Designing a nanobody against Arabidopsis LPXK

The surface this nanobody covers on LPXK, the probable mitochondrial tetraacyldisaccharide 4'-kinase of Arabidopsis thaliana, consists of a glycine-rich loop, a short strand and two helices that mix charged and hydrophobic side chains.

Target sequence: IASSLYGVALQIRRSLYRYSLLQKHRLPVPVISVGNLSWGGNGKTPMVEYISQFLVDSGLTPLILTRGYAGGDEVKMLERHLRGGPVKIGVGANRAATAALFLDKYGCVDSSSLRSFFDLHERAQVWTISEKIGCIILDDGMQHWSLSRDLEIVMLNGLNPWGNGHLMPHGPLREPLLALERADVAVVHHVDLITKQSLRDIENMIQGFKKSIPIFYSKMVPKYLFDVKNARSHVALEALRCASVLCVSAIGSADAFVKSIEMTGAHYVDRLDFSDHHLFEAEDVETMSRRAKGLEHKSNCKPIIVVTEKDYDRDPEILKCLDSYTVLVLCSELQITPILETDVDSFNYTLMKALAAKFYVSS

Starting nanobody: QVQLVESGGGVVQPGRSLRLSCAASGFTFSSYAMGWYRQAPGKQRELVASISSGGSTINYADSVKGRFTISRDNSKNTMYLQMNSLKPEDTAVYYCARVEVYETSGSYTIFDYWGQGTQVTVSS

Backbone model:
Amino acid sequence: IASSLYGVALQIRRSLYRYSLLQKHRLPVPVISVGNLSWGGNGKTPMVEYISQFLVDSGLTPLILTRGYAGGDEVKMLERHLRGGPVKIGVGANRAATAALFLDKYGCVDSSSLRSFFDLHERAQVWTISEKIGCIILDDGMQHWSLSRDLEIVMLNGLNPWGNGHLMPHGPLREPLLALERADVAVVHHVDLITKQSLRDIENMIQGFKKSIPIFYSKMVPKYLFDVKNARSHVALEALRCASVLCVSAIGSADAFVKSIEMTGAHYVDRLDFSDHHLFEAEDVETMSRRAKGLEHKSNCKPIIVVTEKDYDRDPEILKCLDSYTVLVLCSELQITPILETDVDSFNYTLMKALAAKFYVSS
Amino acid sequence: QVQLVESGGGVVQPGRSLRLSCAASGFTFSSYAMGWYRQAPGKQRELVASISSGGSTINYADSVKGRFTISRDNSKNTMYLQMNSLKPEDTAVYYCARVEVYETSGSYTIFDYWGQGTQVTVSS
């Protein structure tokens, strides 16, 4: 019944925008929205990072706009990954106001320069535009209707794309599945962890709501680790080979994390799963220590404790309290995975073509 | 309508403690980072402490580090400032403020709403 009232509220909001009773703001640069229909593990933040890095490599300075949900842990991870580069990350609940303030502070690339950029990029020429903002990325932007966007990307968790099929609070859906009609691109995440039949079922469901929607695929690829006591350290994944490992996580996709560690060639792998977004406390550290000591006895070697980036960024200091054990953070990146005829270049080309349509320059 | 109401100020002797509270209404408190500002007579407002929306990221001015503790209870829509080892230099009007926008690099923070302020006076 609460989900039905939520559904009615969503319908009213949709009607207000449809009949222009609520105003959408237009911004002077291209706007990409990365969002989801349900909570949990769908790769949204890694995709925001992927797109921002692609744009930087192409010569544009992106501004990421985020609300900083749940203590801003995802904002901290984005900042740590993007530190030292040109990407701007603005945090504020009102995305239109945040955009206006940042565009005022840093300036924006004018439309003639953007047209020239897209023309040169299409011809495979490198162009470096100044540190003025050239593109805005809305992190978790699908439910934020007050900004016009030029590209709507919807992330779906391949392991659990629909939840129980019900809206909040009865289920994890933030909008009815019909909202897929607003998506320009769908991305199925964790495709390396599902069967081909499950993937086809997801594709069929998506295409049932929007027949010709481009569908792309992604996964998380482990790259390296770092020691919690030295965040600048770089530890090769091979350090886990033949080791005893205790996986500790408080994320929505703990199974994906544990599988990544198993693939490193570890001899013993044990796990300690907390609820998504759990903040570690002193009691949790004691539990980790007890579990590690038990694994040490069983394996006759001192185990390595491995955590996710999200768990580290929530509270880097609490994990340093595990003085008796090496605690490493697994660093992974989102990769666009070609399955059939789709590849990385096709996704990146789709991004640039959709943005260029706003600022087309013909020769 | 956004409202921020401070309480807990008063007159205390040096070395004593006070706890300030900020009751928030008219917005989704858990979605916003918050801060405490103070303004001594004849001086500009200075940031004392700030806290992220979930409470996991906290910053203090150097002048109060180790003595003041900021916290929040999102279930009660309330932010707190525990002020220990108070000094005469801490005498000021203390304001609760809502962060409108910040940049993660720390080079840009804008506040959009302030409370009326609560007076803290530290004198012998």

All structures and binding outcomes here are computed, not measured. Numbering is sequential along each chain, with no antibody scheme. Every change is in the binder, and each variant is built on and compared with the incumbent, the best design so far.

At the start, binder CDR1 and CDR2 meet the target's loops. In CDR3, Tyr102 and Thr104 form backbone hydrogen bonds with target strand residues Val91 and Ile89, while Val101, Glu103 and Tyr108 lie against the helix carrying target Leu101 and Phe102.

1. Glu100→Gln + Ser107→Lys, both in CDR3. Glu100 only grazes the target around Ala97 and Leu101, and the Ser107 backbone hydrogen-bonds to target Lys105. The variant is predicted to bind better and becomes the incumbent. Gln100 settles against target Leu101, while Lys107 loses the hydrogen bond. A neutral amide may suit this largely nonpolar patch better than a charge, though the two changes are not separated.

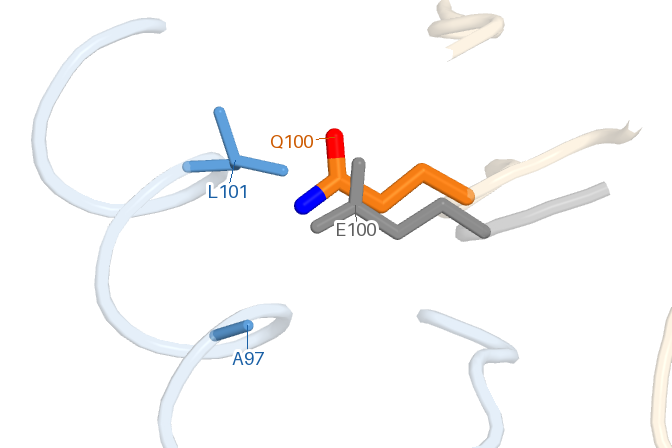
Glu100→Gln beside target Ala97 and Leu101, with the old side chain gray, the new one orange and target residues blue. These views use one predicted model apiece and draw its polar contacts as dashes; the discussion ignores those that don't recur across predictions.

2. Tyr32→Ile + Ile110→Tyr. Tyr32 in CDR1 rests on target Ala93, and Ile110 in CDR3 on target Leu101. This is a far poorer predicted binder, and the incumbent stays. The nanobody can no longer be placed reliably, so contacts cannot tell us whether removing one ring or adding the other is responsible.

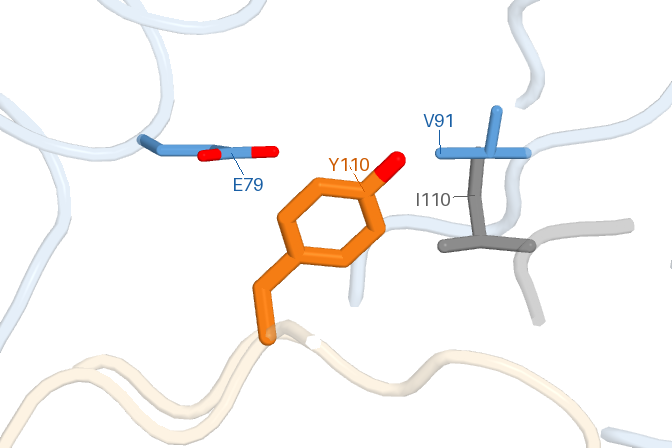
Ile110→Tyr with target Glu79 and Val91, the old binder superimposed on the new pose.

3. Gly54→Gln. This CDR2 glycine brushes target Gly71. The change is predicted to be slightly harmful and is dropped. Gln54 sits more closely against Gly71, but binder Ser56 loses its hydrogen bond there, and binder Tyr32 and Gln100 lose their packing. A side chain here may nudge the nanobody off its other contacts.

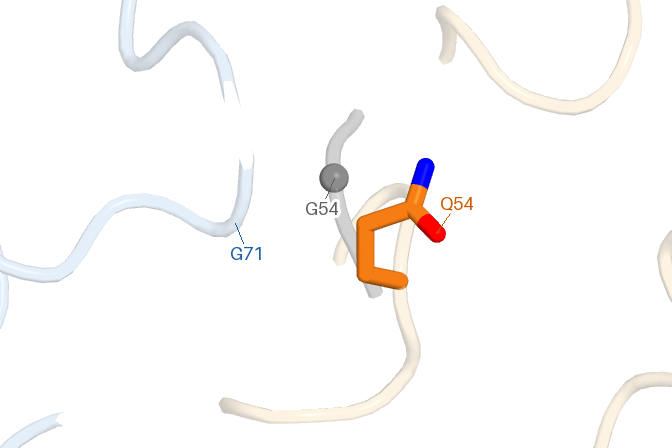
Gly54→Gln next to target Gly71.

4. Thr104→Ile + Thr109→Glu + Ile110→Val, all in CDR3. Thr104 touches target Glu79 and Ile89, Thr109 has no lasting contact, and Ile110 meets target Leu101. The set is predicted to be tolerated, with no gain, and is not kept. Ile104 retains the backbone bond and also reaches target Val75, while Val110 still meets Leu101. Contacts gained and lost elsewhere may cancel out.

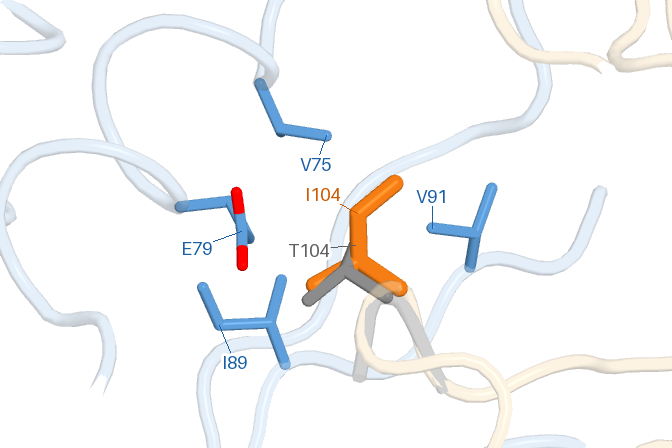
Thr104→Ile among target Val75, Glu79, Ile89 and Val91.

5. Ser50→Val + Thr109→Glu + Ile110→Val. Neither Ser50 in CDR2 nor Thr109 steadily touches the target, whereas Ile110 lies on target Leu101. The variant is probably a poorer predicted binder, so the incumbent stands. Contacts at these positions are unchanged, but the nanobody shifts and binder Ser56 loses its bond to target Gly71. Any effect seems indirect.

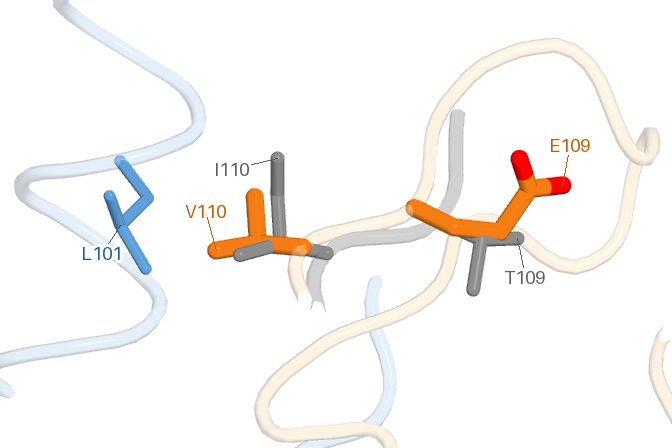
Ile110→Val + Thr109→Glu, shown with target Leu101.

6. Thr109→Glu + Ile110→Arg. Of the old pair, only Ile110 has a steady partner, target Leu101. Predicted to bind slightly better, this variant takes over as incumbent. Arg110 still leans on Leu101, presumably through its aliphatic stem, and Glu109 finds no partner. Binder Tyr108 loses its hydrogen bond to the Leu101 backbone, so the contacts do not explain the gain.

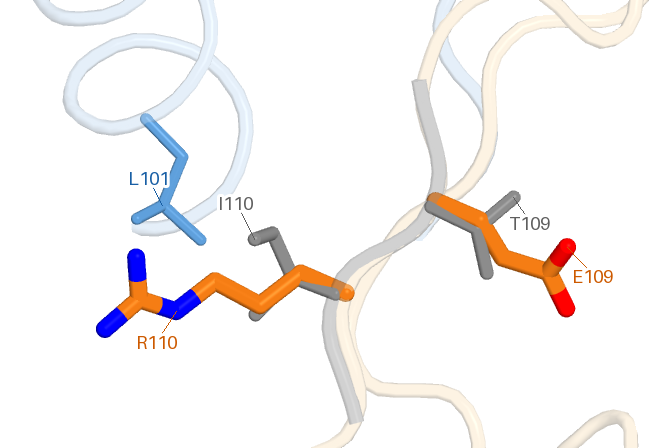
Ile110→Arg + Thr109→Glu, shown with target Leu101.

7. Ser31→Asp + Ser50→Leu + Ser56→Asp + Glu109→Arg + Arg110→Val. In the incumbent, Ser31 in CDR1 only skims target Arg67 and Ala93, Ser56 in CDR2 hydrogen-bonds to target Gly71 and Lys76, and Arg110 touches target Leu101. The other two lack steady contacts. The combination is predicted to be advantageous and is carried forward. Asp31 forms a salt bridge with target Arg67, and Asp56 with target Lys76. Val110 keeps the Leu101 contact, and binder Tyr108 regains its hydrogen bond. Pairing acids with two basic target residues is a plausible reason, but none of the five changes is isolated.

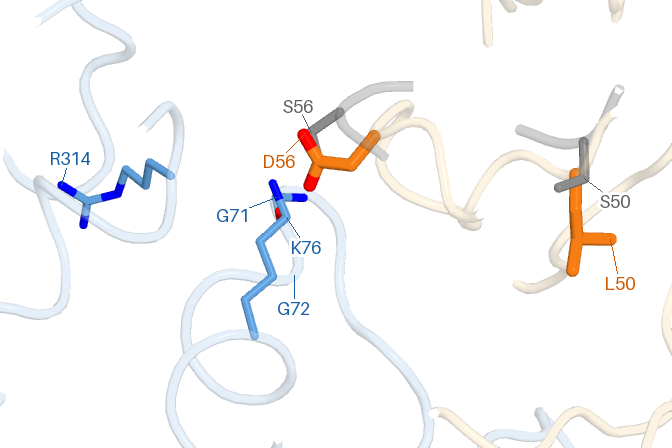
Ser56→Asp + Ser50→Leu with target Gly71, Gly72, Lys76 and Arg314.

8. Gly54→Phe + Gln100→Lys + Thr104→Phe. Gly54 lightly touches target Ala70 and Gly71, Gln100 rests on target Leu101, and Thr104 on target Glu79 and Ile89. The variant is predicted to bind far worse and is discarded. Phe54 lies against target Tyr69 and Ala70, Phe104 adds target Val75, Lys76 and Val91, and Lys100 stays on Leu101. However, binder Asp31 and Asp56 both lose their salt bridges. The bulky rings may gain packing at the cost of charge pairing.

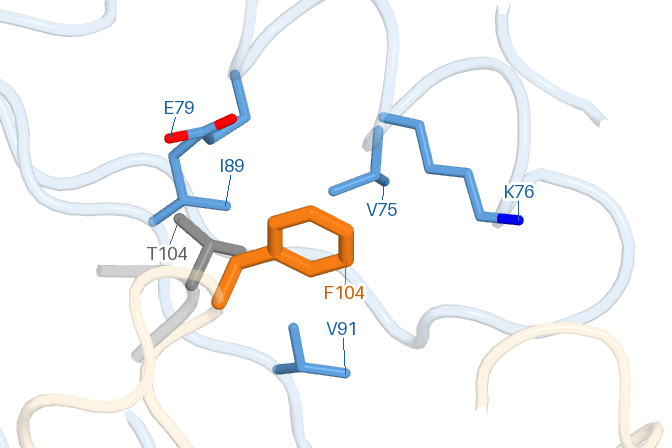
Thr104→Phe among target Val75, Lys76, Glu79, Ile89 and Val91.

9. Asp31→Glu + Tyr102→Trp. Asp31 pairs with target Arg67, and Tyr102 both lies against target Val91 and bonds to its backbone. Together the changes are predicted to be damaging, and the incumbent remains. All these interactions survive, and binder Thr104 even adds a hydrogen bond to target Glu79. The contacts leave the decline unexplained.

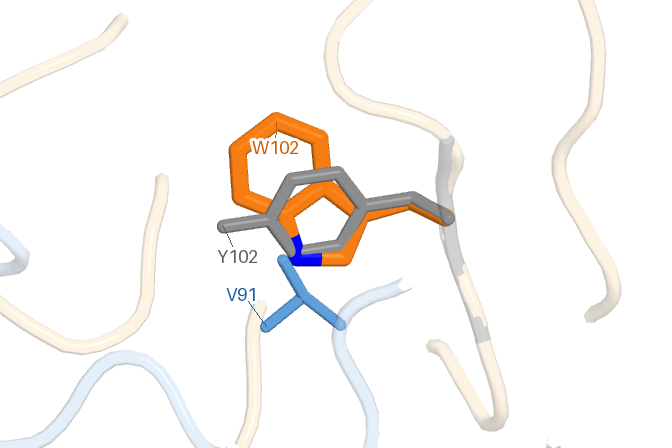
Tyr102→Trp against target Val91.

10. Gly35→Ala + Thr57→Trp + Tyr102→Trp. Gly35 in CDR1 and Thr57 in CDR2 have no consistent target contact, while Tyr102 pairs with target Val91. The result is a better predicted binder and the new incumbent. Trp57 spreads over target helix residues Val75, Lys76 and Glu79. Trp102 does what tyrosine did, and Ala35 remains off the interface. Binder Asp56 trades its salt bridge to Lys76 for a backbone hydrogen bond. The Trp57 indole may help by covering the valine and the nonpolar stems of its charged neighbors.

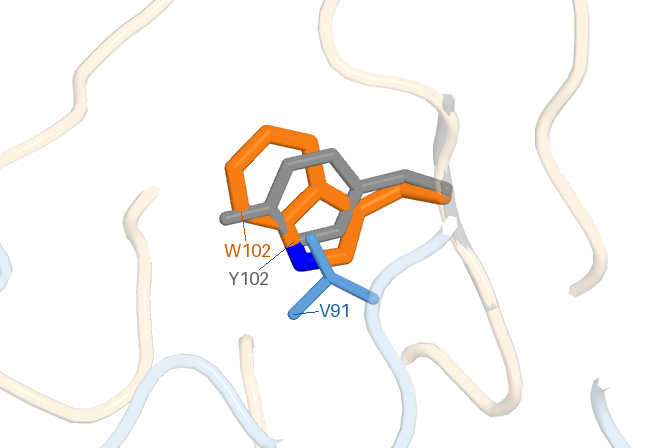
Tyr102→Trp beside target Val91.

11. Ala35→Gly + Trp57→Thr. Ala35 has no steady partner, and Trp57 covers target Val75, Lys76 and Glu79. This double reversion is predicted to be very harmful and is not adopted. Thr57 reaches only Lys76. Since binder Trp102 is still present, it seems unable to account for the previous gain alone, and lost helix coverage is the likeliest cause of the drop.

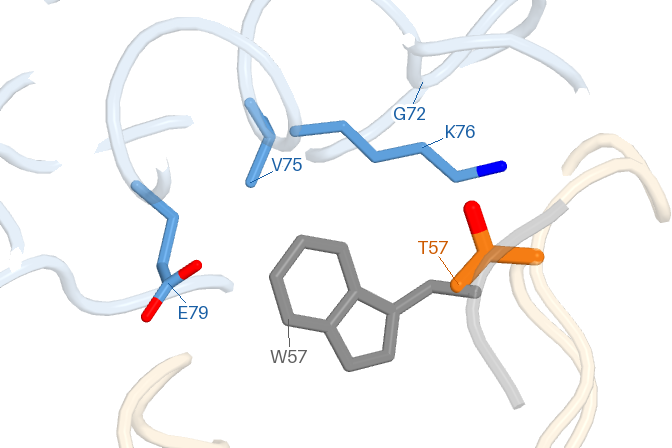
Trp57→Thr with target Gly72, Val75, Lys76 and Glu79.

12. Ala35→Gly + Gln100→Lys. Ala35 is off the interface, and Gln100 touches target Leu101. The variant is predicted to bind worse, leaving the incumbent in place. Lys100 keeps that contact, so no lost interaction explains the result. A charge near leucine or a more flexible backbone at position 35 could each carry a cost. The drop is smaller than in variant 11, which shares Gly35, supporting a role for Trp57.

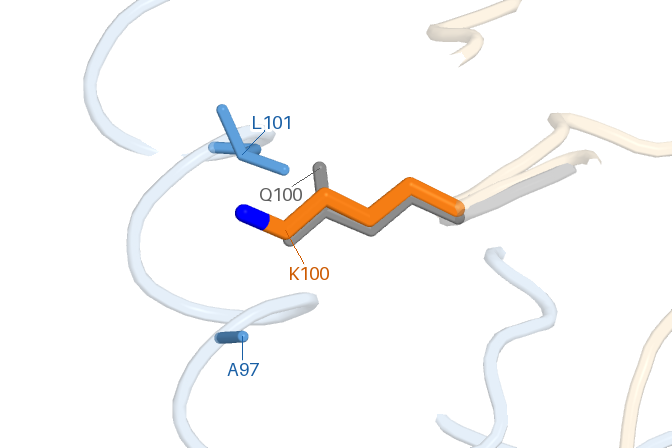
Gln100→Lys near target Ala97 and Leu101.

13. Ala35→Ser + Leu50→Phe + Gln100→Lys. Among these, only Gln100 steadily meets the target, at Leu101. This one is a slightly poorer predicted binder and is set aside. The contacts again look the same. All three variants with Lys100 fall behind, hinting that neutral glutamine fits better, although lysine never appears as a lone change.

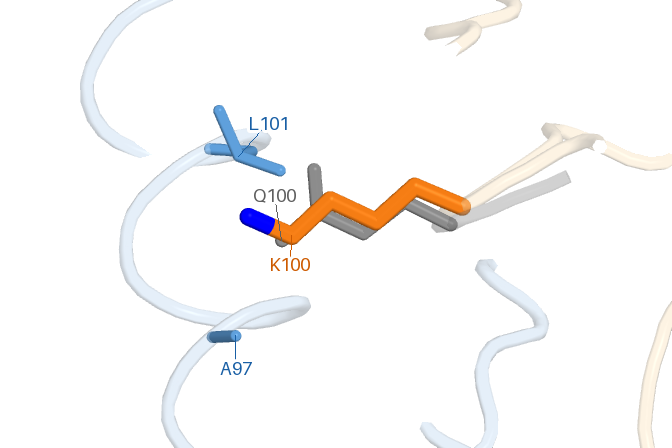
Gln100→Lys alongside target Ala97 and Leu101.

14. Trp102→Leu + Glu103→Ile + Lys107→Trp. Trp102 pairs with target Val91. Glu103 lies against target Phe102 and Tyr106 and hydrogen-bonds to the latter, while Lys107 grazes target Lys105 and Tyr106. The set is predicted to be severely damaging and is rejected. No dependable binding geometry emerges. Disturbing CDR3's strand and helix contacts at once may be the cause.

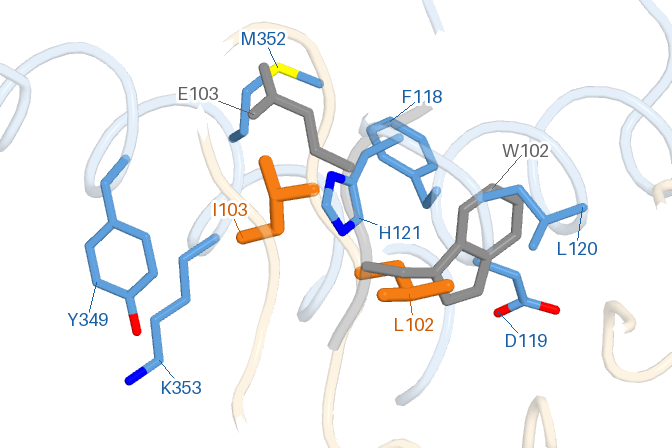
Glu103→Ile + Trp102→Leu with target Phe118, Asp119, Leu120, His121, Tyr349, Met352 and Lys353, the old binder superimposed on the new pose.

15. Ser53→Ile. Ser53 in CDR2 hydrogen-bonds to the backbone of target Gly68. The change is predicted to be harmless but no improvement, so serine stays. Ile53 instead rests against target Gly68 and Tyr69, and binder Thr104 loses its packing with target Glu79. The new nonpolar contact appears roughly to offset the losses.

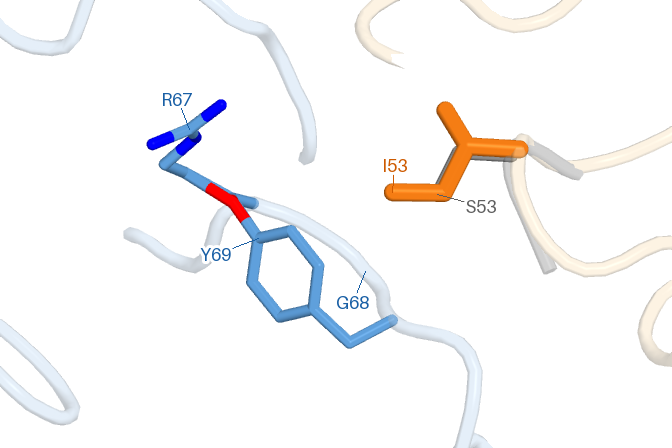
Ser53→Ile beside target Arg67, Gly68 and Tyr69.

The best design overall is variant 10, which builds on variants 1, 6 and 7. It is predicted to bind far better than the start, with a confidently modelled interface. Its net changes are Ser31→Asp + Gly35→Ala + Ser50→Leu + Ser56→Asp + Thr57→Trp + Glu100→Gln + Tyr102→Trp + Ser107→Lys + Thr109→Arg + Ile110→Val.

Final nanobody: QVQLVESGGGVVQPGRSLRLSCAASGFTFSDYAMAWYRQAPGKQRELVALISSGGDWINYADSVKGRFTISRDNSKNTMYLQMNSLKPEDTAVYYCARVQVWETSGKYRVFDYWGQGTQVTVSS

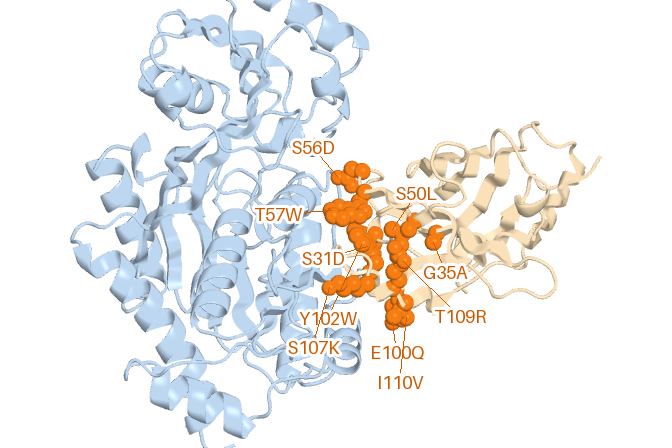
The whole final complex, with the target pale blue, the binder pale orange and side chains that differ from the start as orange spheres.

For this target, the predictions favor a CDR3 that pairs its backbone with target Ile89 and Val91, with an aromatic residue at binder position 102 and a modest side chain at 104. The target helix around Leu101 and Phe102 is covered by binder Val101, Glu103 and Tyr108, together with a neutral Gln100 and a side chain offering aliphatic surface at 110. In the binder's other loops, the favored pattern is aspartate at 31 facing target Arg67, Tyr32 on target Ala93, aspartate at 56 near target Lys76, and a broad tryptophan at 57 across target Val75, Lys76 and Glu79. Binder position 53 accepts serine or isoleucine.

The predictions argue against large side chains at binder position 54, lysine at 100, and extra bulk that costs existing polar contacts. They also disfavor replacing Tyr32 while adding a ring at 110, or rewriting 102, 103 and 107 together. Most of these preferences come from grouped changes, so they are firmer for the combinations than for any single residue.